Editing a nanobody against an Erythrobacter protein

The target is an SMc04008-like domain-containing protein from an unclassified Erythrobacter.

Target sequence: MTDQTDPLDSLDDEVAAAAFRRLVRHLRHRHDAQNIELMGLAGFCRNCLADWIRDAGYDGEKAQARELIHGMPMDEWKATKQQPATQEQIEAMEKSLTKNRADLR

Starting nanobody, numbered sequentially along the chain: EVQLVESGGGLVQTGGSLRLSCTASGSISTLALIGWYRQVPGTQYELVAGILSSGKTHYEDSVKGRFTISRDNAKNTLYLQMNSLKPEDTGMYYCAGFDLEDESWSWGQGTQVTVSS

Structure prediction before any mutation:
């Protein structure tokens, strides 16, 4: 009969992995969306995804995980894609982060 | 990268007080939402008290009126004054803030607070 668990838990791993890779590549393409803006909107960003794959078992160091997610070394991302945060963006991020679950990283 | 070092934890009886300190290797003002976070055994990390970039303070409901966060920019130090301590305040307390240039959290190693009945 009907399963009482969250249906997301039954999603095939290969399907979830493909969707995740699509999400990551989309975020690389949308480099106009700054990490600080994503933090303000939804309380996570590309760096959070890097942390999450490490939490899930990715064997690389923090810098390697960030490079994997951003599609380039972070020095290059900072020089070519990242913009200085505005005060409005910082305040939006801070407000958003107070709403996050207590497993902040 | 800014390094954070906590101190001031210890064992205290219910109703007692402690003052936690957090000293930064770089300017503490370069970190957003600089604050104190705790992990109570069997639970996840939670923001206890923070200072926003506006200068406003934010407190978790359960500590409001008992804890006071402050900072001394000249000493590059963040403080948490903890009064009227309860056994449920027991946990590992971390100083942390979000580095805006690196876009990641800086965490201290933590200091243990134990409140006995």
């Amino acid at each position: 009969m009907t399963d009482q668990t969250d249906p997301l838990d039954s999603l095939d791993d290969e399907v979830a992995a493909a969707a995740f890779r699509r999400l990551v590549r989309h975020l690389r393409h949308r480099h106009d969306a700054q990490n600080i803006e994503l933090m303000g909107l939804a309380g996570f960003c590309r760096n959070c995804l890097a942390d999450w794959i490490r939490d899930a078992g990715y064997d690389g160091e923090k810098a390697q995980a960030r490079e994997l997610i951003h599609g380039m070394p972070m020095d290059e991302w900072k020089a070519t894609k990242q913009q200085p945060a505005t005060q409005e963006q910082i305040e939006a991020m801070e407000k958003s982060l107070t709403k996050n679950r207590a497993d902040l990283r | 990268e800014v390094q954070l070092v906590e101190s001031g934890g210890g064992l205290v009886q219910t109703g007692g007080s402690l003052r936690l300190s957090c000293t930064a290797s770089g300017s503490i003002s370069t970190l957003a939402l600089i604050g104190w976070y705790r992990q109570v055994p069997g639970t996840q990390y939670e923001l206890v008290a923070g200072i926003l970039s506006s200068g406003k303070t934010h407190y978790e409901d359960s500590v409001k009126g008992r804890f006071t966060i402050s900072r001394d920019n000249a000493k590059n130090t963040l403080y948490l004054q903890m009064n009227s301590l309860k056994p449920e305040d027991t946990g590992m307390y971390y100083c942390a803030g979000f580095d805006l240039e690196d876009e990641s959290w800086s965490w201290g190693q933590g200091t243990q607070v134990t409140v006995s009945s």

All structures and changes in binding described here come from prediction, not measurement.

What happens when the nanobody takes L33M in CDR1 and L52I in CDR2? Predicted affinity stays about level, so the starting design remains the current lead. M33 rests against target L97 as leucine did, but loses the backbone hydrogen bond to target E94. I52 keeps its contact with E94. These similar hydrophobic side chains appear to fill much the same roles.

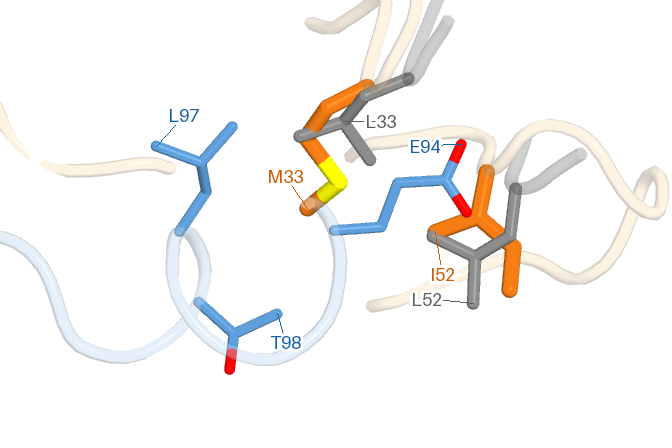
L33M and L52I beside target E94, L97 and T98, with old side chains gray, new ones orange and target residues blue. Only one of the repeated predictions is pictured each time, with dashes for its possible hydrogen bonds; only those that persist from model to model count as bonds in the text.

How does L52N fare with L100I in CDR3? The calculation has no clear preference. N52 still lies against target E94, I100 still meets target I90, and binder A32 settles against E94. Position 52 evidently need not be hydrophobic.

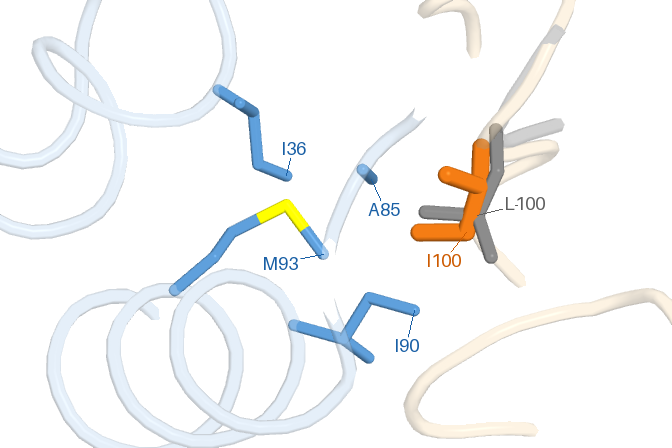
L100I with target I36, I90 and M93.

What does D102E in CDR3 do? Predicted binding hardly moves. The longer acid keeps the backbone hydrogen bond and salt bridge to target R66 and also pairs with target K78. An added salt bridge may be worth little because charged groups give up favorable contact with water to form it.

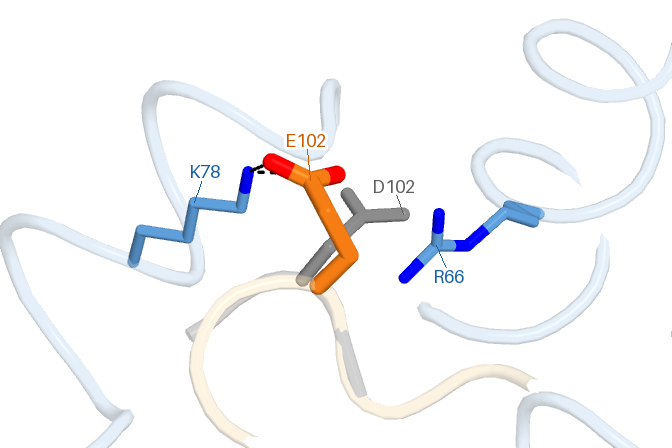
D102E with target R66 and K78.

What about A32V in CDR1? This mutant matches the current lead in silico. Valine, like alanine, only grazes target I90, M93 and E94, so its extra carbons find little to do.

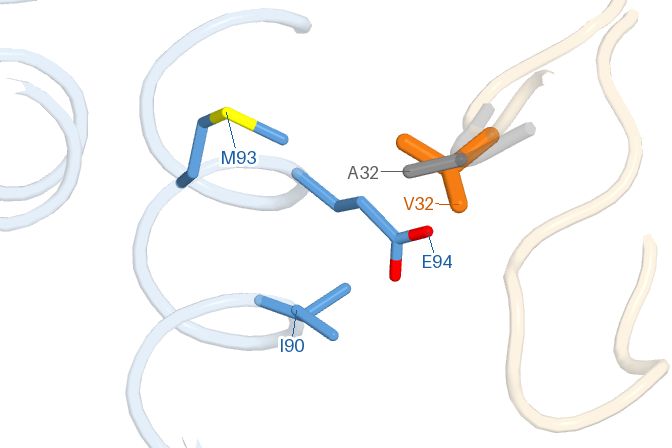
A32V with target I90, M93 and E94.

How does the target respond to L52D? Predicted affinity is essentially unchanged. Aspartate sits against target E94 as leucine did, now bringing like charges together, and binder A32 gains contact with E94. The contacts do not explain why the expected repulsion costs so little.

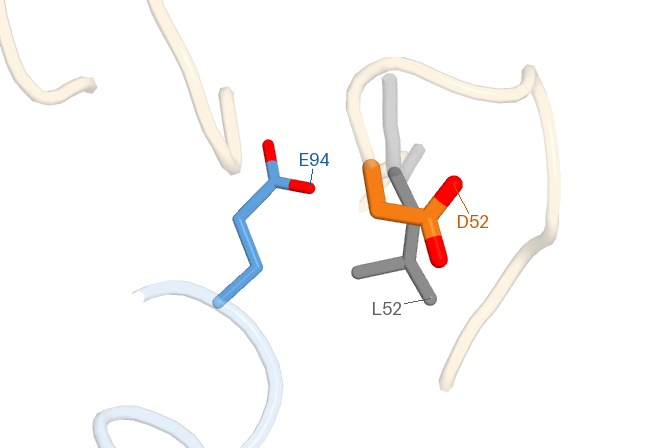
L52D with target E94.

What follows from combining L33I with D102E? The pair is neither favored nor disfavored by the calculation. I33 loses the backbone hydrogen bond to target E94 and only brushes target L97. E102 leaves target R66 for a salt bridge with K78. Neither original set of contacts seems indispensable.

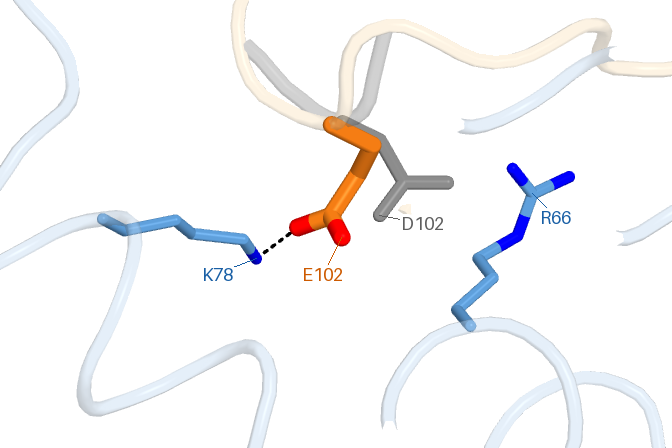
D102E with target R66 and K78.

How do L33W and the CDR3 edit F98I perform together? The mutant is predicted to bind worse and is set aside. W33 lies against target E94 and T98, giving up the backbone bond to E94 and the contact with L97. I98 keeps target M93 but exchanges M39 for L97. Binder E103 loses its hydrogen bond to target N35, although new contacts form elsewhere. Tryptophan may be too bulky here, but either edit could be responsible.

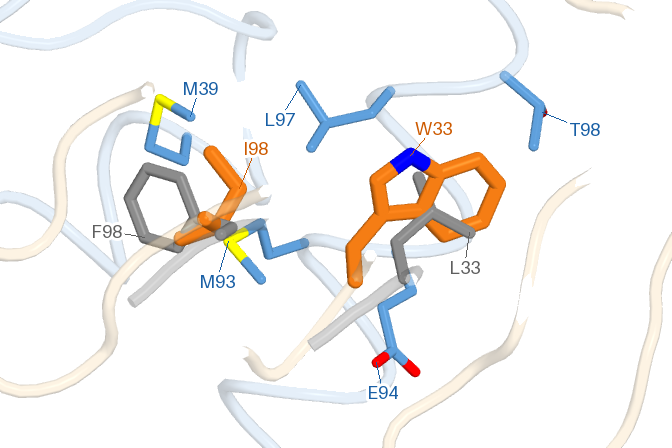
F98I and L33W with target M39, M93, E94, L97 and T98.

What is the effect of S53R and S54N in CDR2? Predicted affinity holds steady. R53 loses serine's side-chain hydrogen bonds to target Q87 and E94, but keeps the backbone bond and leans on E94. Position 54 goes from skimming target E91 to having no lasting contact. New packing elsewhere, including binder L100 on target M93, may compensate.

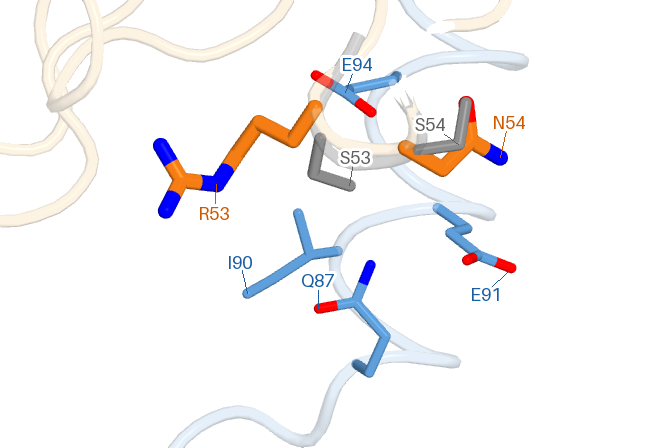
S53R and S54N with target Q87, I90, E91 and E94.

What comes of E101V in CDR3? The calculation sees little difference. This position hydrogen bonds to target Q82 through its backbone, which valine can do as well as glutamate.

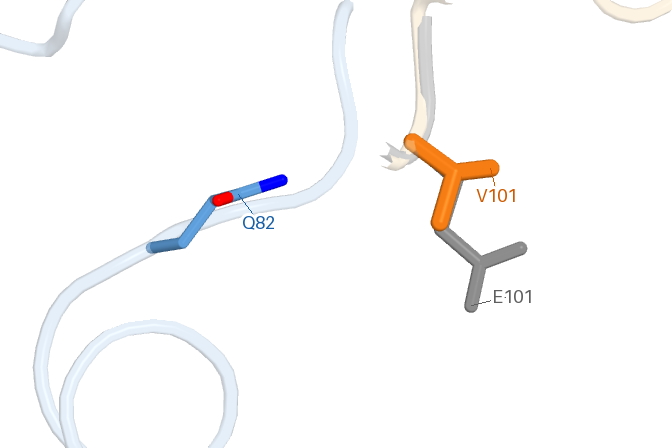
E101V with target Q82.

How do E103S and S104E in CDR3 compare with the current lead? They perform about equally in silico. S103 gives up target N35 and Q82 and bonds to N47 and R66. E104 turns serine's hydrogen bonds with target K62 and R66 into salt bridges, while binder D102 loses its own bridge to R66. The two acids may simply be competing for that arginine.

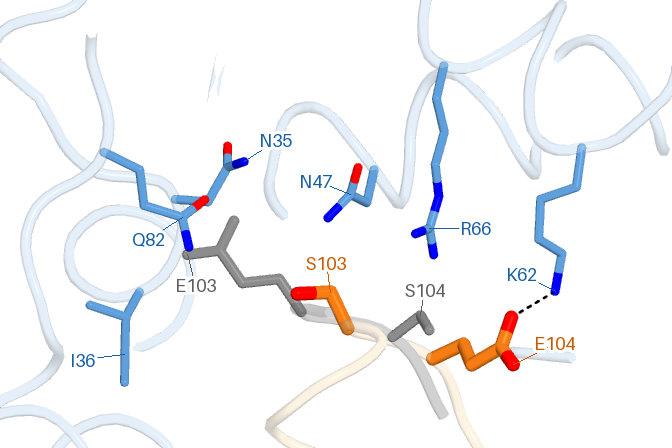
E103S and S104E with target N35, N47, K62, R66 and Q82.

What does S54G change? Predicted binding stays much the same. Serine was only at the fringe of target E91, and glycine makes no persistent contact, so there is little to lose.

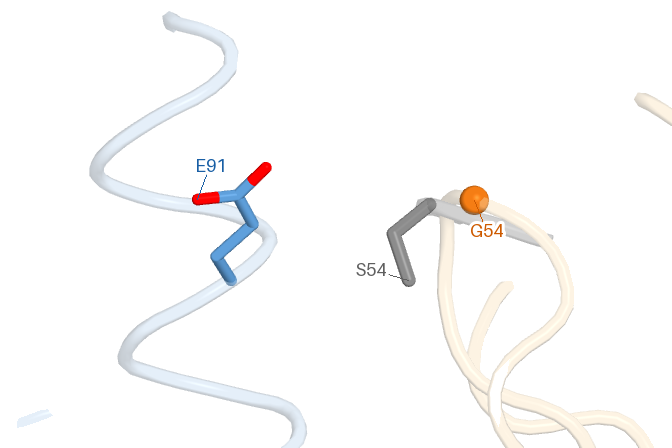
S54G with target E91.

What happens with S53H and E101L? Predicted affinity shows no real shift. H53 trades side-chain hydrogen bonds to target Q87 and E94 for packing against I90. The backbone bonds from binder 53 to target E94 and from binder 101 to target Q82 both survive, which may explain the tolerance.

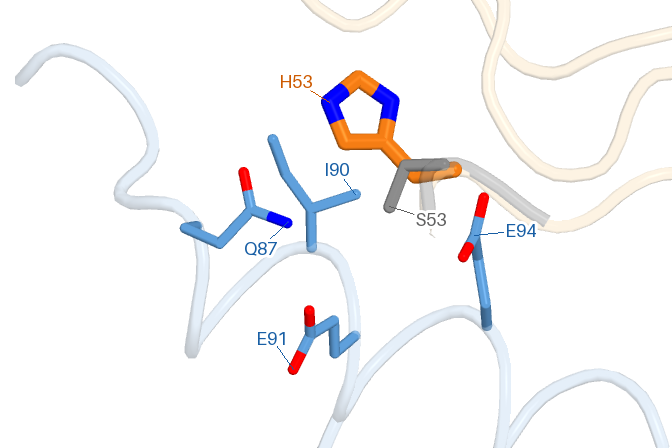
S53H with target Q87, I90, E91 and E94.

How does the pairing of L52Y and L100R fare? It underperforms in silico and is dropped. Y52 keeps target E94 and reaches T98, while R100 still touches target I90, so lost contacts do not account for the result. Arginine may be poorly suited to that hydrophobic neighbor, or tyrosine may be too large; this mutant cannot separate the two.

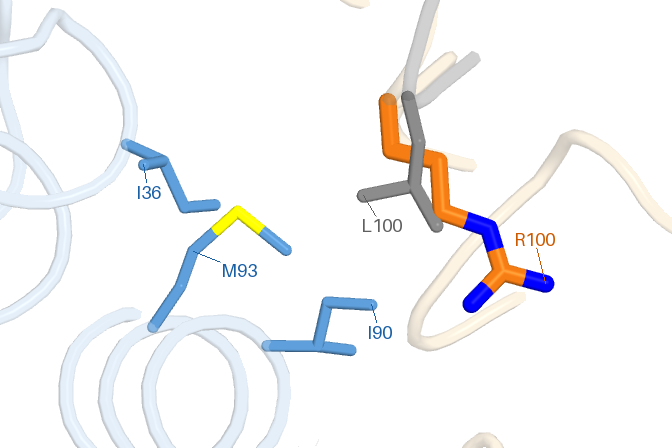
L100R with target I36, I90 and M93.

What about L33Y together with L52I? Predicted affinity decreases, and the current lead stands. Y33 lies on target E94 without leucine's backbone bond or its contact with L97, and binder S53 loses its hydrogen bond to target Q87. I52 still meets E94 and was tolerated alongside M33, which points to tyrosine. Since I33 shed similar contacts without penalty, the ring's bulk is the likelier problem.

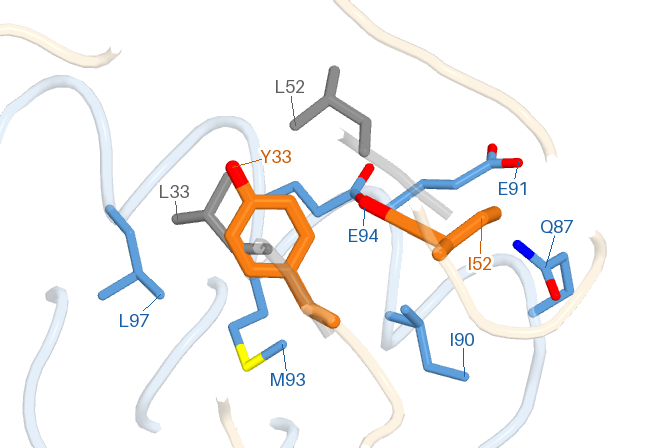
L33Y and L52I with target Q87, E94 and L97.

What does S53L do by itself? The mutant is predicted to bind about as well as the current lead. Leucine cannot make serine's side-chain bonds to target Q87 and E94, but it retains the backbone bond and rests on E94. As with arginine and histidine, packing seems to offset the lost polar contacts.

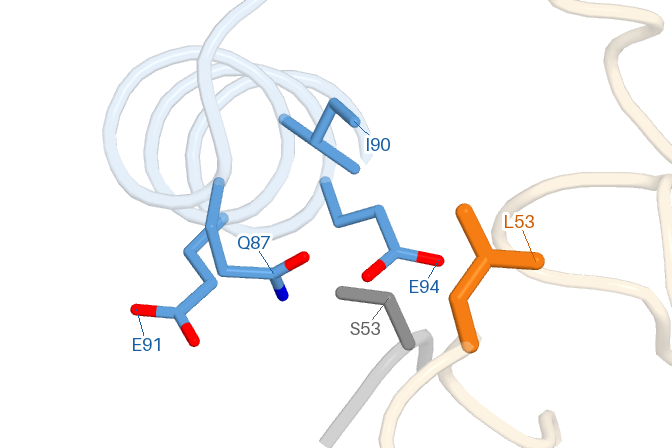
S53L with target Q87, I90, E91 and E94.

How do F98M and D102R work out? The calculation rates them level with the current lead. M98 holds target M93 but loses M39. R102 keeps the backbone bond to target R66 and forfeits the salt bridge. That even a charge reversal is tolerated suggests this bridge contributes little.

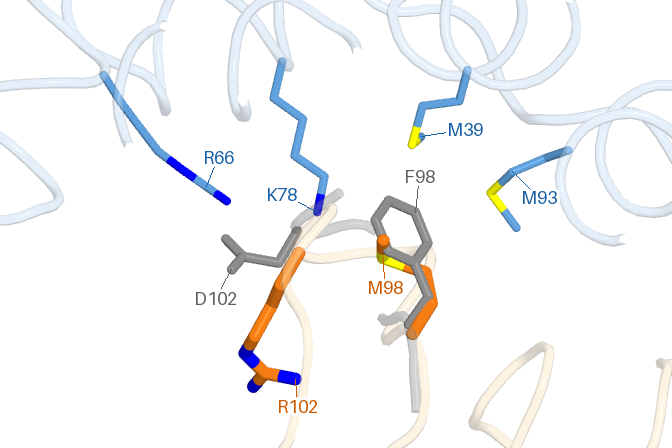
D102R and F98M with target M39, R66, K78 and M93.

What results from L52M with S104G? Predicted affinity increases, and both edits are carried forward in a new current lead. M52 contacts target E94 as leucine did. G104 gives up the hydrogen bonds to target K62 and R66. Elsewhere, binder E1 forms a salt bridge with K62, binder Q44 bonds to target R101, and binder A32 meets E94. Glycine may let CDR3 settle differently, or flexible methionine may fit better, but neither is tested alone.

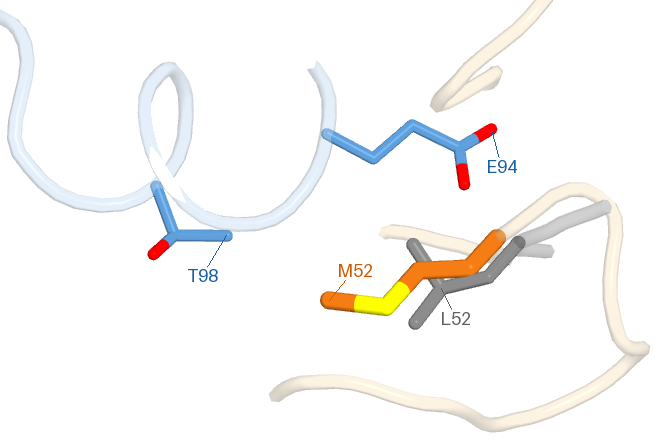
L52M with target E94 and T98.

What happens when S53T and F98V are added? The pair is favored by the calculation and joins the current lead. T53 keeps serine's hydrogen bonds to target Q87 and E94 while also packing against I90 and E94; the larger replacements offered packing only at the expense of those side-chain bonds. V98 still touches target M39 and M93, whereas I98 and M98 lost M39. CDR3 also rearranges its contacts: binder D102 loses bonds to target K62 and R66 and gains N47 and K78. Either edit, or both, could supply the gain.

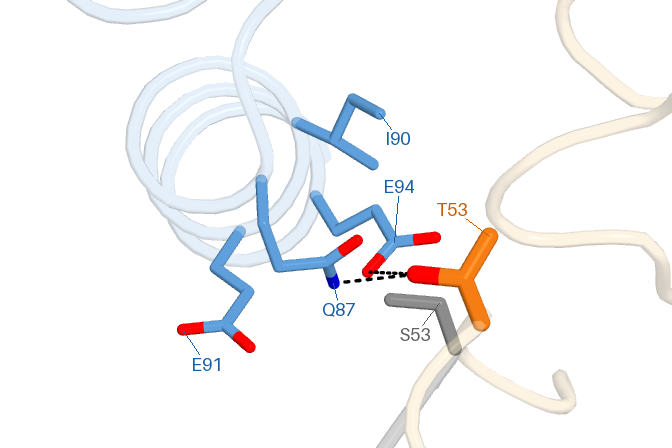
S53T with target Q87, I90, E91 and E94.

How does E103I fare on this background? It is predicted to boost binding and is kept. Glutamate lay against target I36 and Q82 and hydrogen bonded to the backbone of I36. Isoleucine gives up that bond and Q82, packs against target N35 and I36, and preserves the backbone bond to target N47. A hydrophobic side chain probably suits the surface around I36 and avoids the cost of stripping water from a charge. The earlier S103 also removed the charge, but offered little hydrophobic surface.

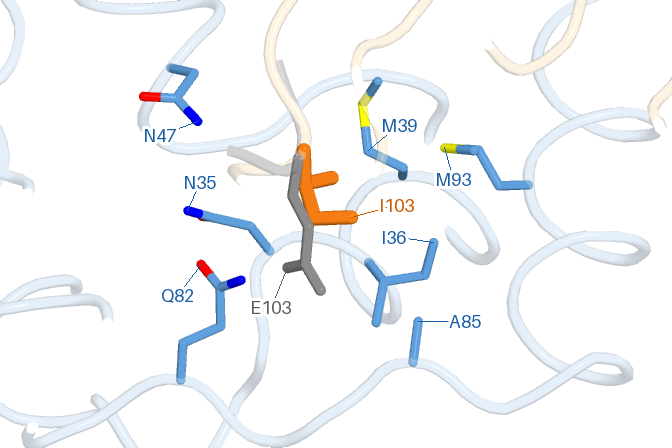
E103I with target N35, I36, N47 and Q82.

The best design overall carries L52M, S53T, F98V, E103I and S104G. It is predicted to bind far better than the starting nanobody, and its interface is modelled with confidence.

Final sequence: EVQLVESGGGLVQTGGSLRLSCTASGSISTLALIGWYRQVPGTQYELVAGIMTSGKTHYEDSVKGRFTISRDNAKNTLYLQMNSLKPEDTGMYYCAGVDLEDIGWSWGQGTQVTVSS

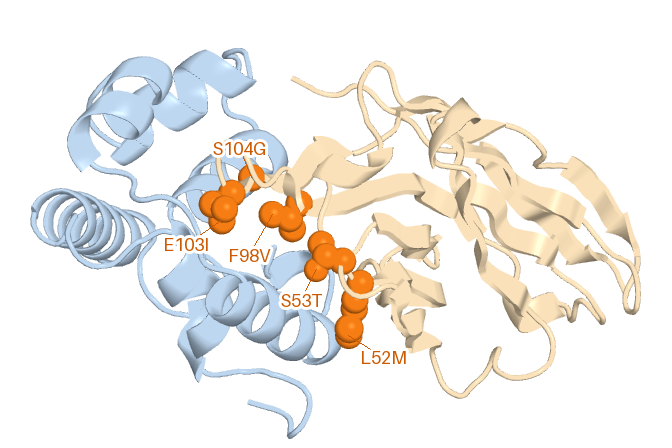
The final complex, with the target pale blue, the binder pale orange and side chains that differ from the start as orange spheres.

What does this target want from a binder? The predictions favor close packing along the target helix bearing I90, M93, E94, L97 and T98. Binder position 33 suits a medium aliphatic side chain, and 53 a small one such as threonine that can both hydrogen bond and pack. Position 52 accepts several chemistries, with methionine in the best design. Binder H58 and W105 add contacts with target T98 and L97.

In CDR3, the predictions favor compact hydrophobic residues: valine at 98 against target M39 and M93, leucine or isoleucine at 100 against I90, and isoleucine at 103 against N35 and I36. Only that last edit shows a gain in isolation. Glycine fits at 104, and backbone hydrogen bonds to target N47, Q82 and E94 help hold the loops in place.

The calculations argue against large aromatics at binder 33 and against combining tyrosine at 52 with arginine at 100. They offer little reward for the changes tried at 32, 54 and 101, or for extra CDR3 salt bridges to target K62, R66 and K78.